Q: The target is the UPF0102 protein WM2015_2230 from Pseudomonadota, or possibly one domain of it: MSTLRARLGEAGEREAETYLIGQGLKLVDRNYRCRAGEIDLVMLGRGEDEVEVLVFVEVRLRGAGAQVSALESVDEHKQRRLILAARHFLMEHPDWNEHPCRFDVIALDTASDRLRWVPDAFET

The starting design is a 75-residue minibinder: DAYERMKRAFDELEEDELDAMEELLDLYEYYMRFVRARERRRRGERGPGEPTEEEIDEMERYFYRKLEEFERRRR

In silico complex, binder last:
Amino acid sequence: MSTLRARLGEAGEREAETYLIGQGLKLVDRNYRCRAGEIDLVMLGRGEDEVEVLVFVEVRLRGAGAQVSALESVDEHKQRRLILAARHFLMEHPDWNEHPCRFDVIALDTASDRLRWVPDAFET
Amino acid sequence: DAYERMKRAFDELEEDELDAMEELLDLYEYYMRFVRARERRRRGERGPGEPTEEEIDEMERYFYRKLEEFERRRR
């Protein structure tokens, strides 16, 4: 997990970022950390009626043979930590206060080089 | 000020404080709506259904009491 996994993690996050930019989202922040948790990417997208939506992104890496359902799920404790980290982000950035928010997951399969984007992955 | 104390509470967060922090955050976010309502009132803006000055004061006192309770638990 040391050097190789860390480099794969960074590369995966950059690939996710590039993909989302290509989909029309804008980067707001990378690797936001606080005591409660961490957020891989914070992006700005557009929802219905051109309304800006703040998008908190979890990037997941999978090796060959990983279960498909595991690509889409984030366990309950991890979800709680992500939500707390997002609330901390909003507290520190009052300009985003009242913006609609959502949580997305990007799953990367390192064996096939496939990327799956799951918008609105958490039911909050 | 409320922001700085909330930031410190978050910066020192421990695993066994998650429930309490979530409750305090709910209250802080709701209190900030009252703060913004006070600012709008100072600008002379009308808003049906907005809290009265008395309701804003009550919310403020309630928030600071709960914040102090949270901070005291850490001692």

Where do the two meet?

A: The binder's first two helices and the loop between them lie against a mostly helical site. The target's Arg35, Arg80, Arg81 and Arg87 pair with acidic binder side chains, while its Ala36, Leu84, His88 and Met91 offer surfaces for packing. These structures and all the binding changes are computed, not measured in a laboratory.

Q: What happens when the binder's Val35 goes to Arg?

A: Predicted binding is about the same. This position on the second helix has no lasting contact with the target, either as a small, nonpolar valine or as a long, charged arginine, which probably explains its indifference. The starting design stays.

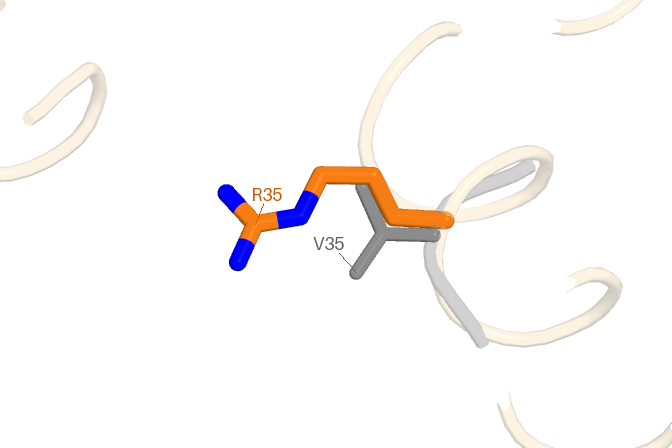
Val35 to Arg, with the old side chain in gray and the new one in orange; target residues, blue in close-ups, are too distant to appear here. Dashes in these pictures mark polar contacts in a single prediction; the text goes by what most predictions agree on, which may be fewer bonds.

Q: How does Glu22 to Gln fare?

A: It comes out behind in the prediction and is dropped. Glu22, on the binder's second helix, forms a salt bridge with the target's Arg80 and rests against both Arg80 and Leu84. Glutamine has nearly the same shape but no charge, so the loss suggests that a carboxylate matters beside this arginine-rich patch. The candidate cannot be placed reliably on the target, leaving the glutamine's contacts unknown.

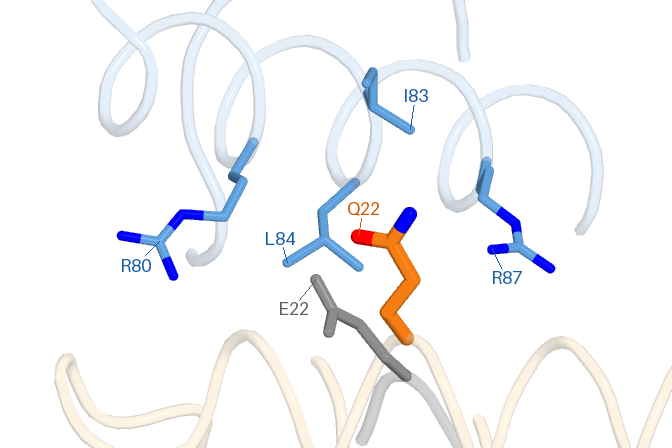
Glu22 to Gln, shown with the target's Arg80, Ile83, Leu84 and Arg87.

Q: What about Tyr28 to Met?

A: That replacement is predicted to weaken binding greatly. Tyr28, farther along the second helix, lies against the target's Met91. An aromatic ring gives methionine a broad, rigid face to settle on, which a slender, flexible side chain may fail to supply. That remains an inference, because the modelled arrangement with Met28 is too uncertain to interpret. The tyrosine is kept.

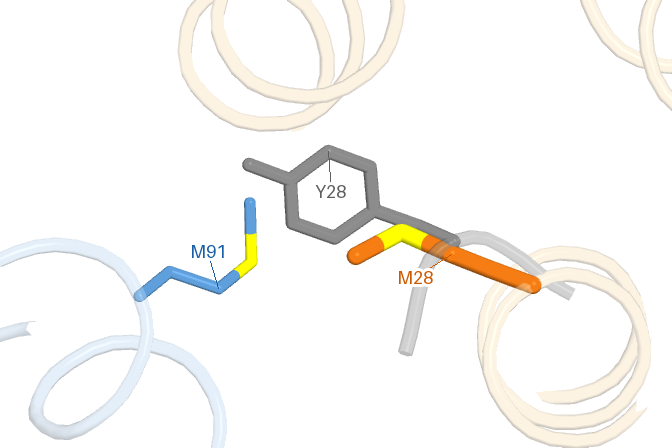
Tyr28 to Met, beside the target's Met91.

Q: And Tyr62 to Arg?

A: Predicted affinity rises sharply, and this candidate becomes the best design so far. The contacts do not explain it: position 62 is on the binder's third helix, and neither side chain consistently reaches the target. Exchanging an aromatic ring for a charged group might alter how the binder's own helices sit together, but that is conjecture.

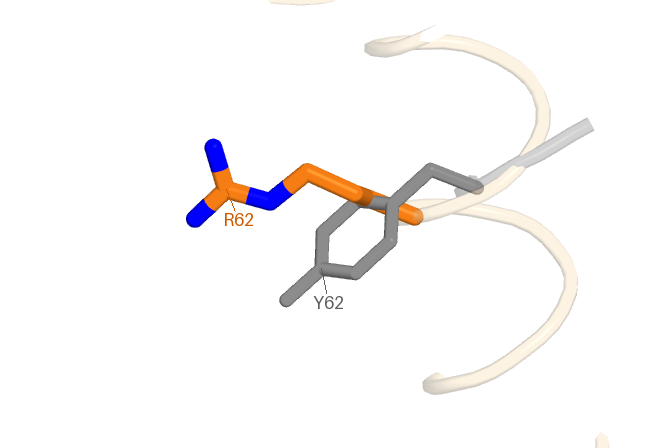
Tyr62 to Arg, with no target residue near enough to show.

Q: With Arg62 in place, what does Glu50 to Leu do?

A: It is predicted to be tolerated, with no real gain, so it is not carried forward. Position 50 lies in a binder loop where neither glutamate nor leucine holds a contact with the target. There seems to be no interaction for the lost charge to break, and no partner for the added hydrophobic surface.

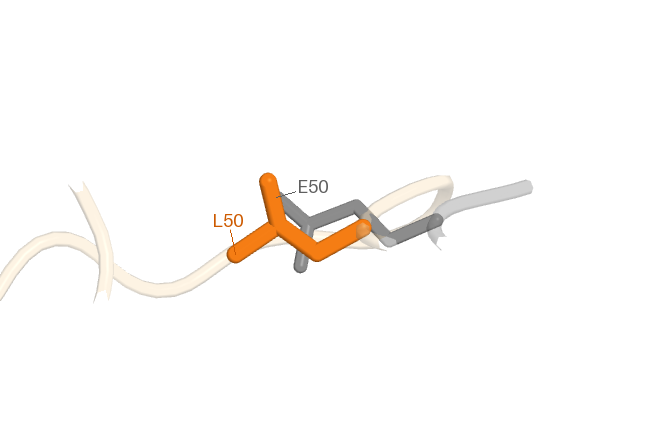
Glu50 to Leu, with no target residue within drawing range.

Q: How about Glu12 to Lys?

A: This candidate comes out ahead in the prediction. Glu12, at the end of the first helix, only grazes the target's Arg35, and lysine makes no persistent contact at all. The differences appear elsewhere. The binder's Tyr3 gains a hydrogen bond to the backbone of the target's Met91, and its Asp11 gains a backbone hydrogen bond to the target's Arg35. The binder's Phe10 trades packing against Met91 for packing against Arg35, while its Leu13 stops leaning on the target's Arg35 and Ala36.

The benefit may therefore come from a reseating of the first helix, though no single contact can be credited. Lys12 joins Arg62 in the best design so far.

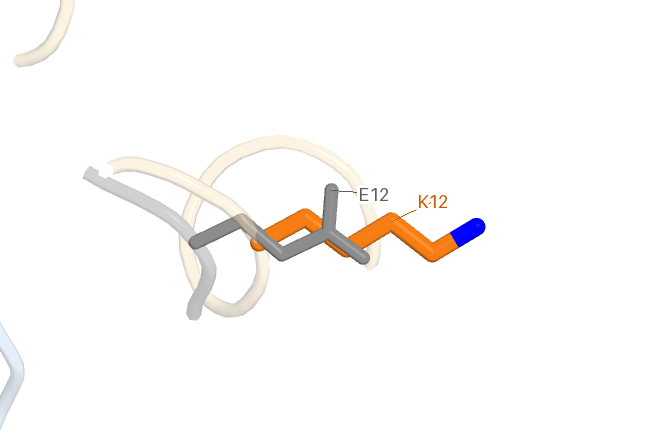
Glu12 to Lys, with no target residue close enough to appear.

Q: What follows from Glu15 to Asp?

A: Predicted binding is essentially unchanged. In the loop after the first helix, Glu15 makes a backbone hydrogen bond to the target's Arg81. The shorter aspartate preserves it and adds a salt bridge to the target's Arg35, but the binder's Tyr3 loses its hydrogen bond to the target's Met91 backbone. Gain and loss may cancel, and Glu15 stays.

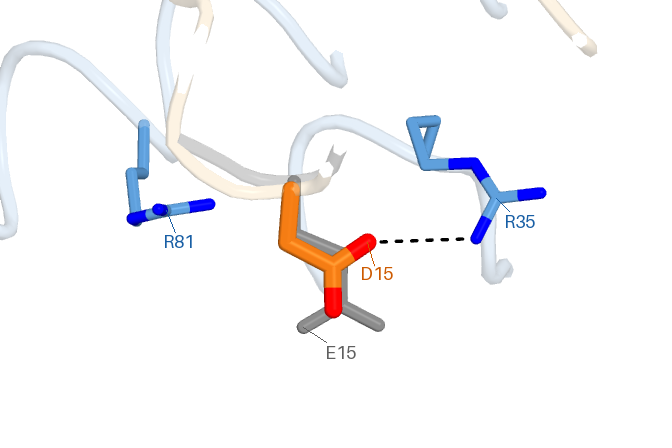
Glu15 to Asp, with Arg35 and Arg81 of the target.

Q: And if Asp11 goes to Glu?

A: The candidate finishes about level in the prediction, so Asp11 is retained. Either residue makes the backbone hydrogen bond from the first helix to the target's Arg35, a kind of bond that need not depend on side-chain length. Glutamate also brings its negative charge near the target's Glu92, but any repulsion appears too mild to matter.

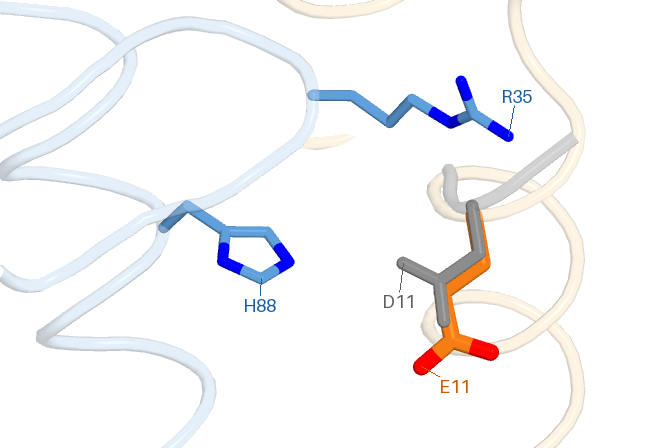
Asp11 to Glu, alongside the target's Arg35 and His88.

Q: What is the effect of Arg36 to Lys?

A: Predicted affinity holds steady. From the second helix, the binder's Arg36 hydrogen-bonds to the target's Asn97 and Pro94 backbone, lies along Asn97 and Glu98, and forms a salt bridge with Glu98. Lysine keeps the positive charge but lacks arginine's flat, hydrogen-bonding guanidinium group, and only the salt bridge survives. The other contacts thus look dispensable, although the replacement is not adopted.

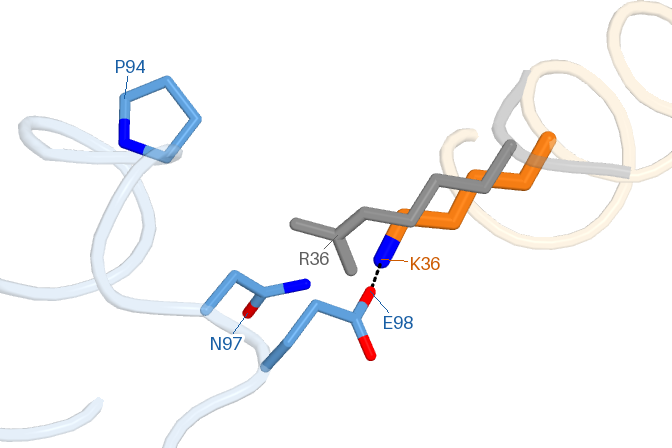
Arg36 to Lys, with the target's Pro94, Asn97 and Glu98.

Q: What about Arg36 to Gln?

A: This too is predicted to be tolerated without being advantageous. Neutral glutamine replaces the arginine's whole network with a hydrogen bond to the target's Glu98. Even the positive charge seems unnecessary here, and the best design so far remains as it is.

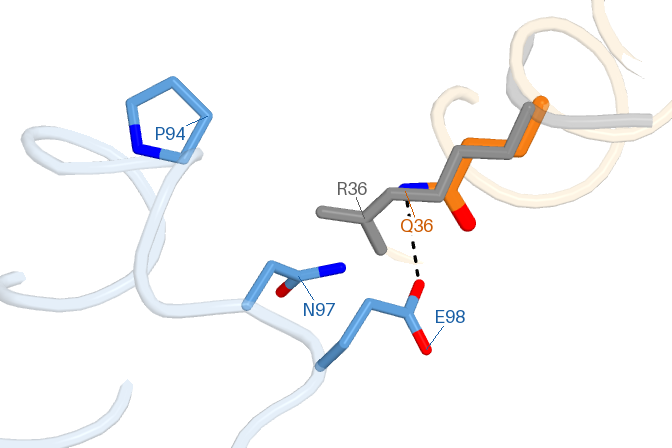
Arg36 to Gln, near Pro94, Asn97 and Glu98 of the target.

Q: And Arg36 to Leu?

A: Again, predicted binding hardly moves. Leucine's side chain can form neither hydrogen bonds nor salt bridges, and it merely brushes the target's Asn97 and Glu98. The arginine's polar contacts may bring little net benefit because water can satisfy the same groups. With nothing gained, Arg36 stays.

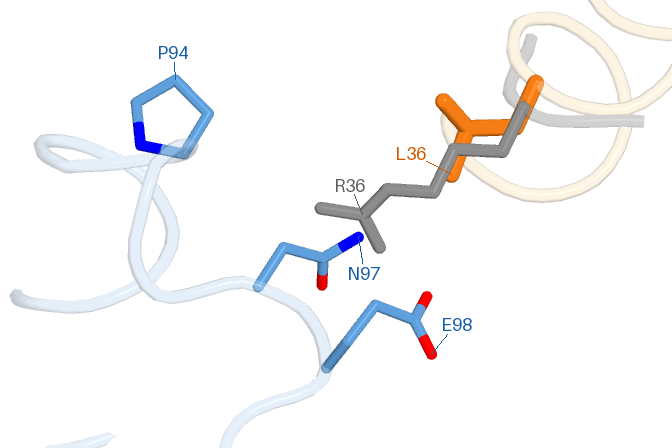
Arg36 to Leu, shown beside the target's Pro94, Asn97 and Glu98.

Q: How does Lys7 to Arg turn out?

A: It comes out neither ahead nor behind in the prediction. Lys7, on the first helix, pairs with the target's Glu92, and arginine forms the same salt bridge. Both are long and positively charged, so they appear interchangeable here. The design keeps its lysine.

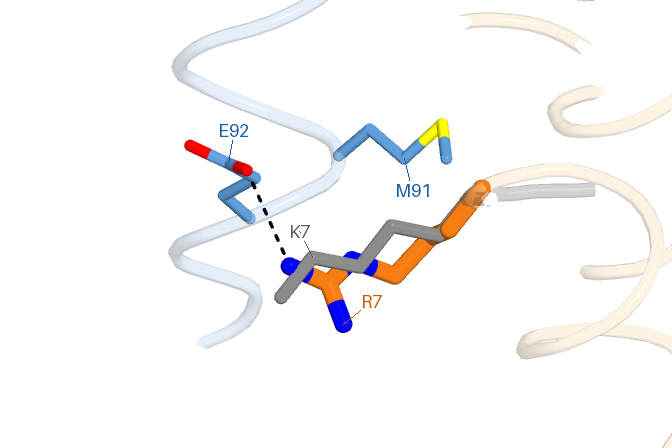
Lys7 to Arg, with the target's Met91 and Glu92.

Q: What does Met21 to Leu do?

A: Predicted binding is reduced, and the candidate is set aside. Met21 reaches from the second helix to Arg35 and Ala36 in a target loop. Leucine touches the same residues, so the contacts alone do not account for the drop. Perhaps the unbranched, flexible methionine follows the loop's contour more closely than the shorter, branched leucine can.

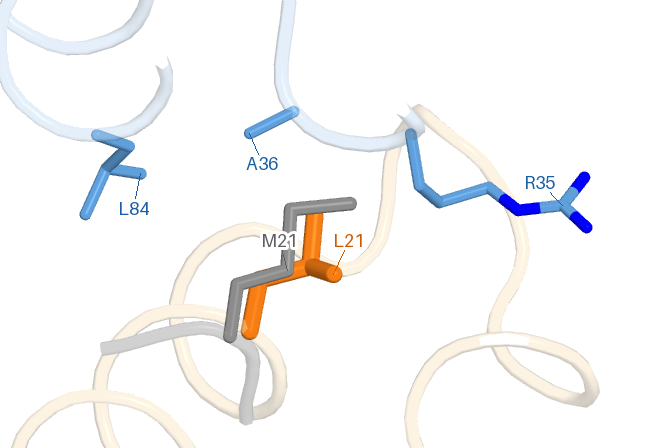
Met21 to Leu, with Arg35, Ala36 and Leu84 of the target.

Q: And Leu18 to Glu?

A: Predicted affinity stays about where it is. Leu18, early in the second helix, nestles against the target's Arg80, Arg81 and Leu84. Glutamate keeps the Leu84 contact and swaps the packing against the arginines for a salt bridge with Arg81, while the binder's Met21 now reaches Leu84 too. Arginine has a nonpolar stem and a charged tip, which may be why either kind of partner suits this spot. Leu18 is retained.

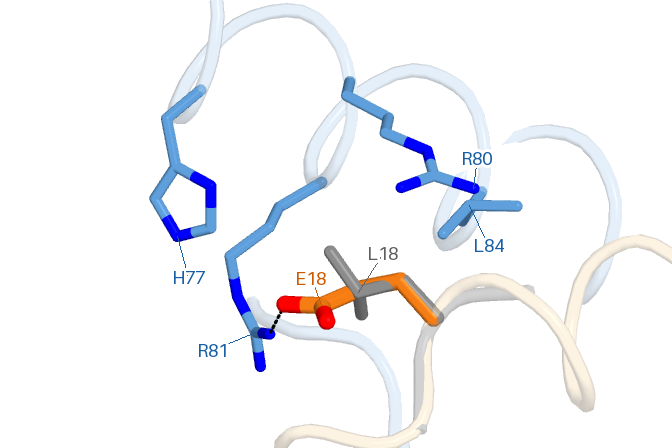
Leu18 to Glu, among the target's His77, Arg80, Arg81 and Leu84.

Q: What happens with Phe10 to Thr?

A: The replacement is predicted to be severely damaging. Phe10, on the first helix, sets its ring against the target's Arg35 and His88. Threonine still touches His88 and even hydrogen-bonds to it, but no longer reaches Arg35. The second helix's contacts shift as well: the binder's Leu18 picks up the target's Ala36, its Met21 takes over from its Leu25 against His88, and its Arg36 loses the hydrogen bond to the target's Asn97. A small polar side chain probably cannot fill the space the ring leaves, so Phe10 stays.

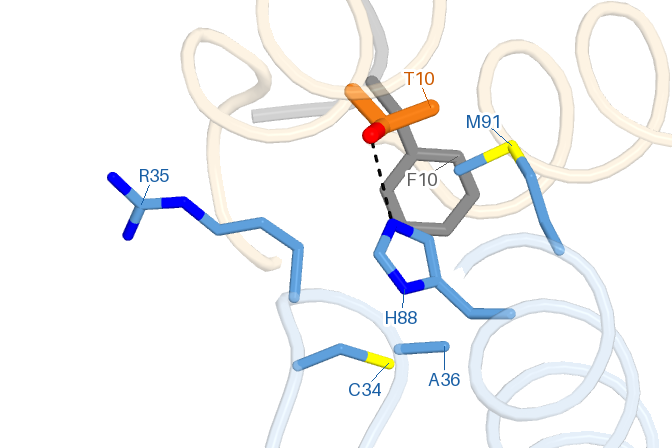
Phe10 to Thr, with the target's Cys34, Arg35, Ala36, His88 and Met91.

Q: How about Arg36 to Thr?

A: Predicted binding is effectively unchanged, and the replacement is not kept. The short threonine gives up the arginine's hydrogen bonds and salt bridge, making only glancing contact with the target's Glu98. As with lysine, glutamine and leucine, the result suggests that this edge of the site contributes little.

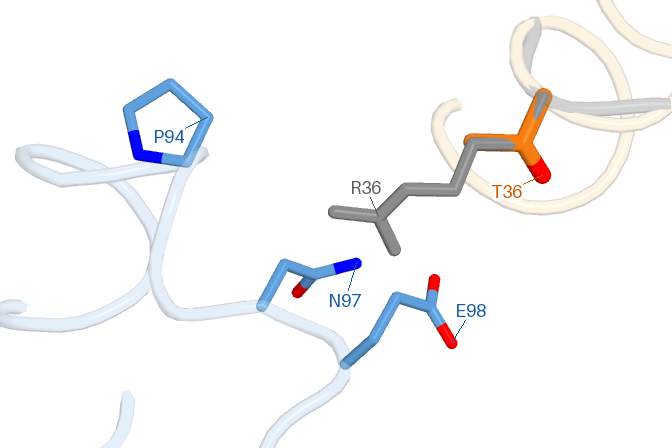
Arg36 to Thr, alongside the target's Pro94, Asn97 and Glu98.

Q: Which design is best overall?

A: The one combining Tyr62 to Arg with Glu12 to Lys. It comes out far ahead of the starting design in the prediction, and its interface is modelled with confidence. Its sequence is: DAYERMKRAFDKLEEDELDAMEELLDLYEYYMRFVRARERRRRGERGPGEPTEEEIDEMERRFYRKLEEFERRRR

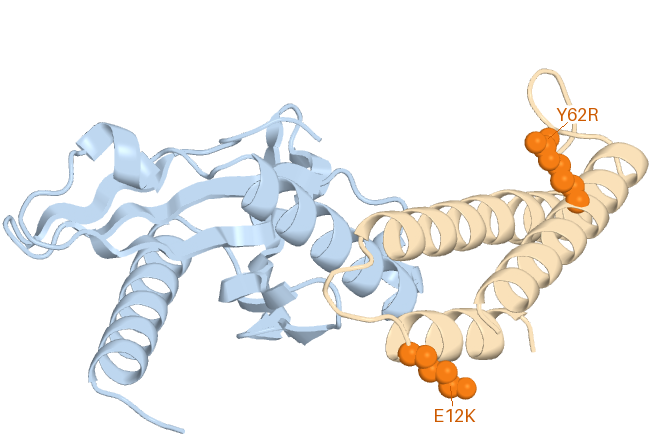
The final complex, with the target in pale blue, the binder in pale orange, and the changed side chains, Lys12 and Arg62, as orange spheres.

Q: So what does this target want from a binder?

A: The predictions favor large hydrophobic side chains bordered by acidic ones. On the binder, that means an aromatic ring at position 10 against the target's Arg35 and His88, another at 28 against its Met91, and methionine at 21 against its Arg35 and Ala36. They also favor a negative charge at 22, which in the final design bridges to the target's Arg80 and Arg87. The binder's Asp19, Asp26 and Glu29 meet that same basic patch, and its Tyr3 and Leu25 add packing, though their importance is untested.

There is more freedom elsewhere in the binder. Position 18 accepts leucine or glutamate, 7 takes lysine or arginine, 11 and 15 take either acid, and 36 tolerates every replacement tried. Arg62 and Lys12 are worth keeping, since each improves predicted binding without a stable target contact of its own. The predictions advise against neutralizing Glu22, trading Met21 for branched leucine and, above all, giving up the ring of Phe10 or Tyr28.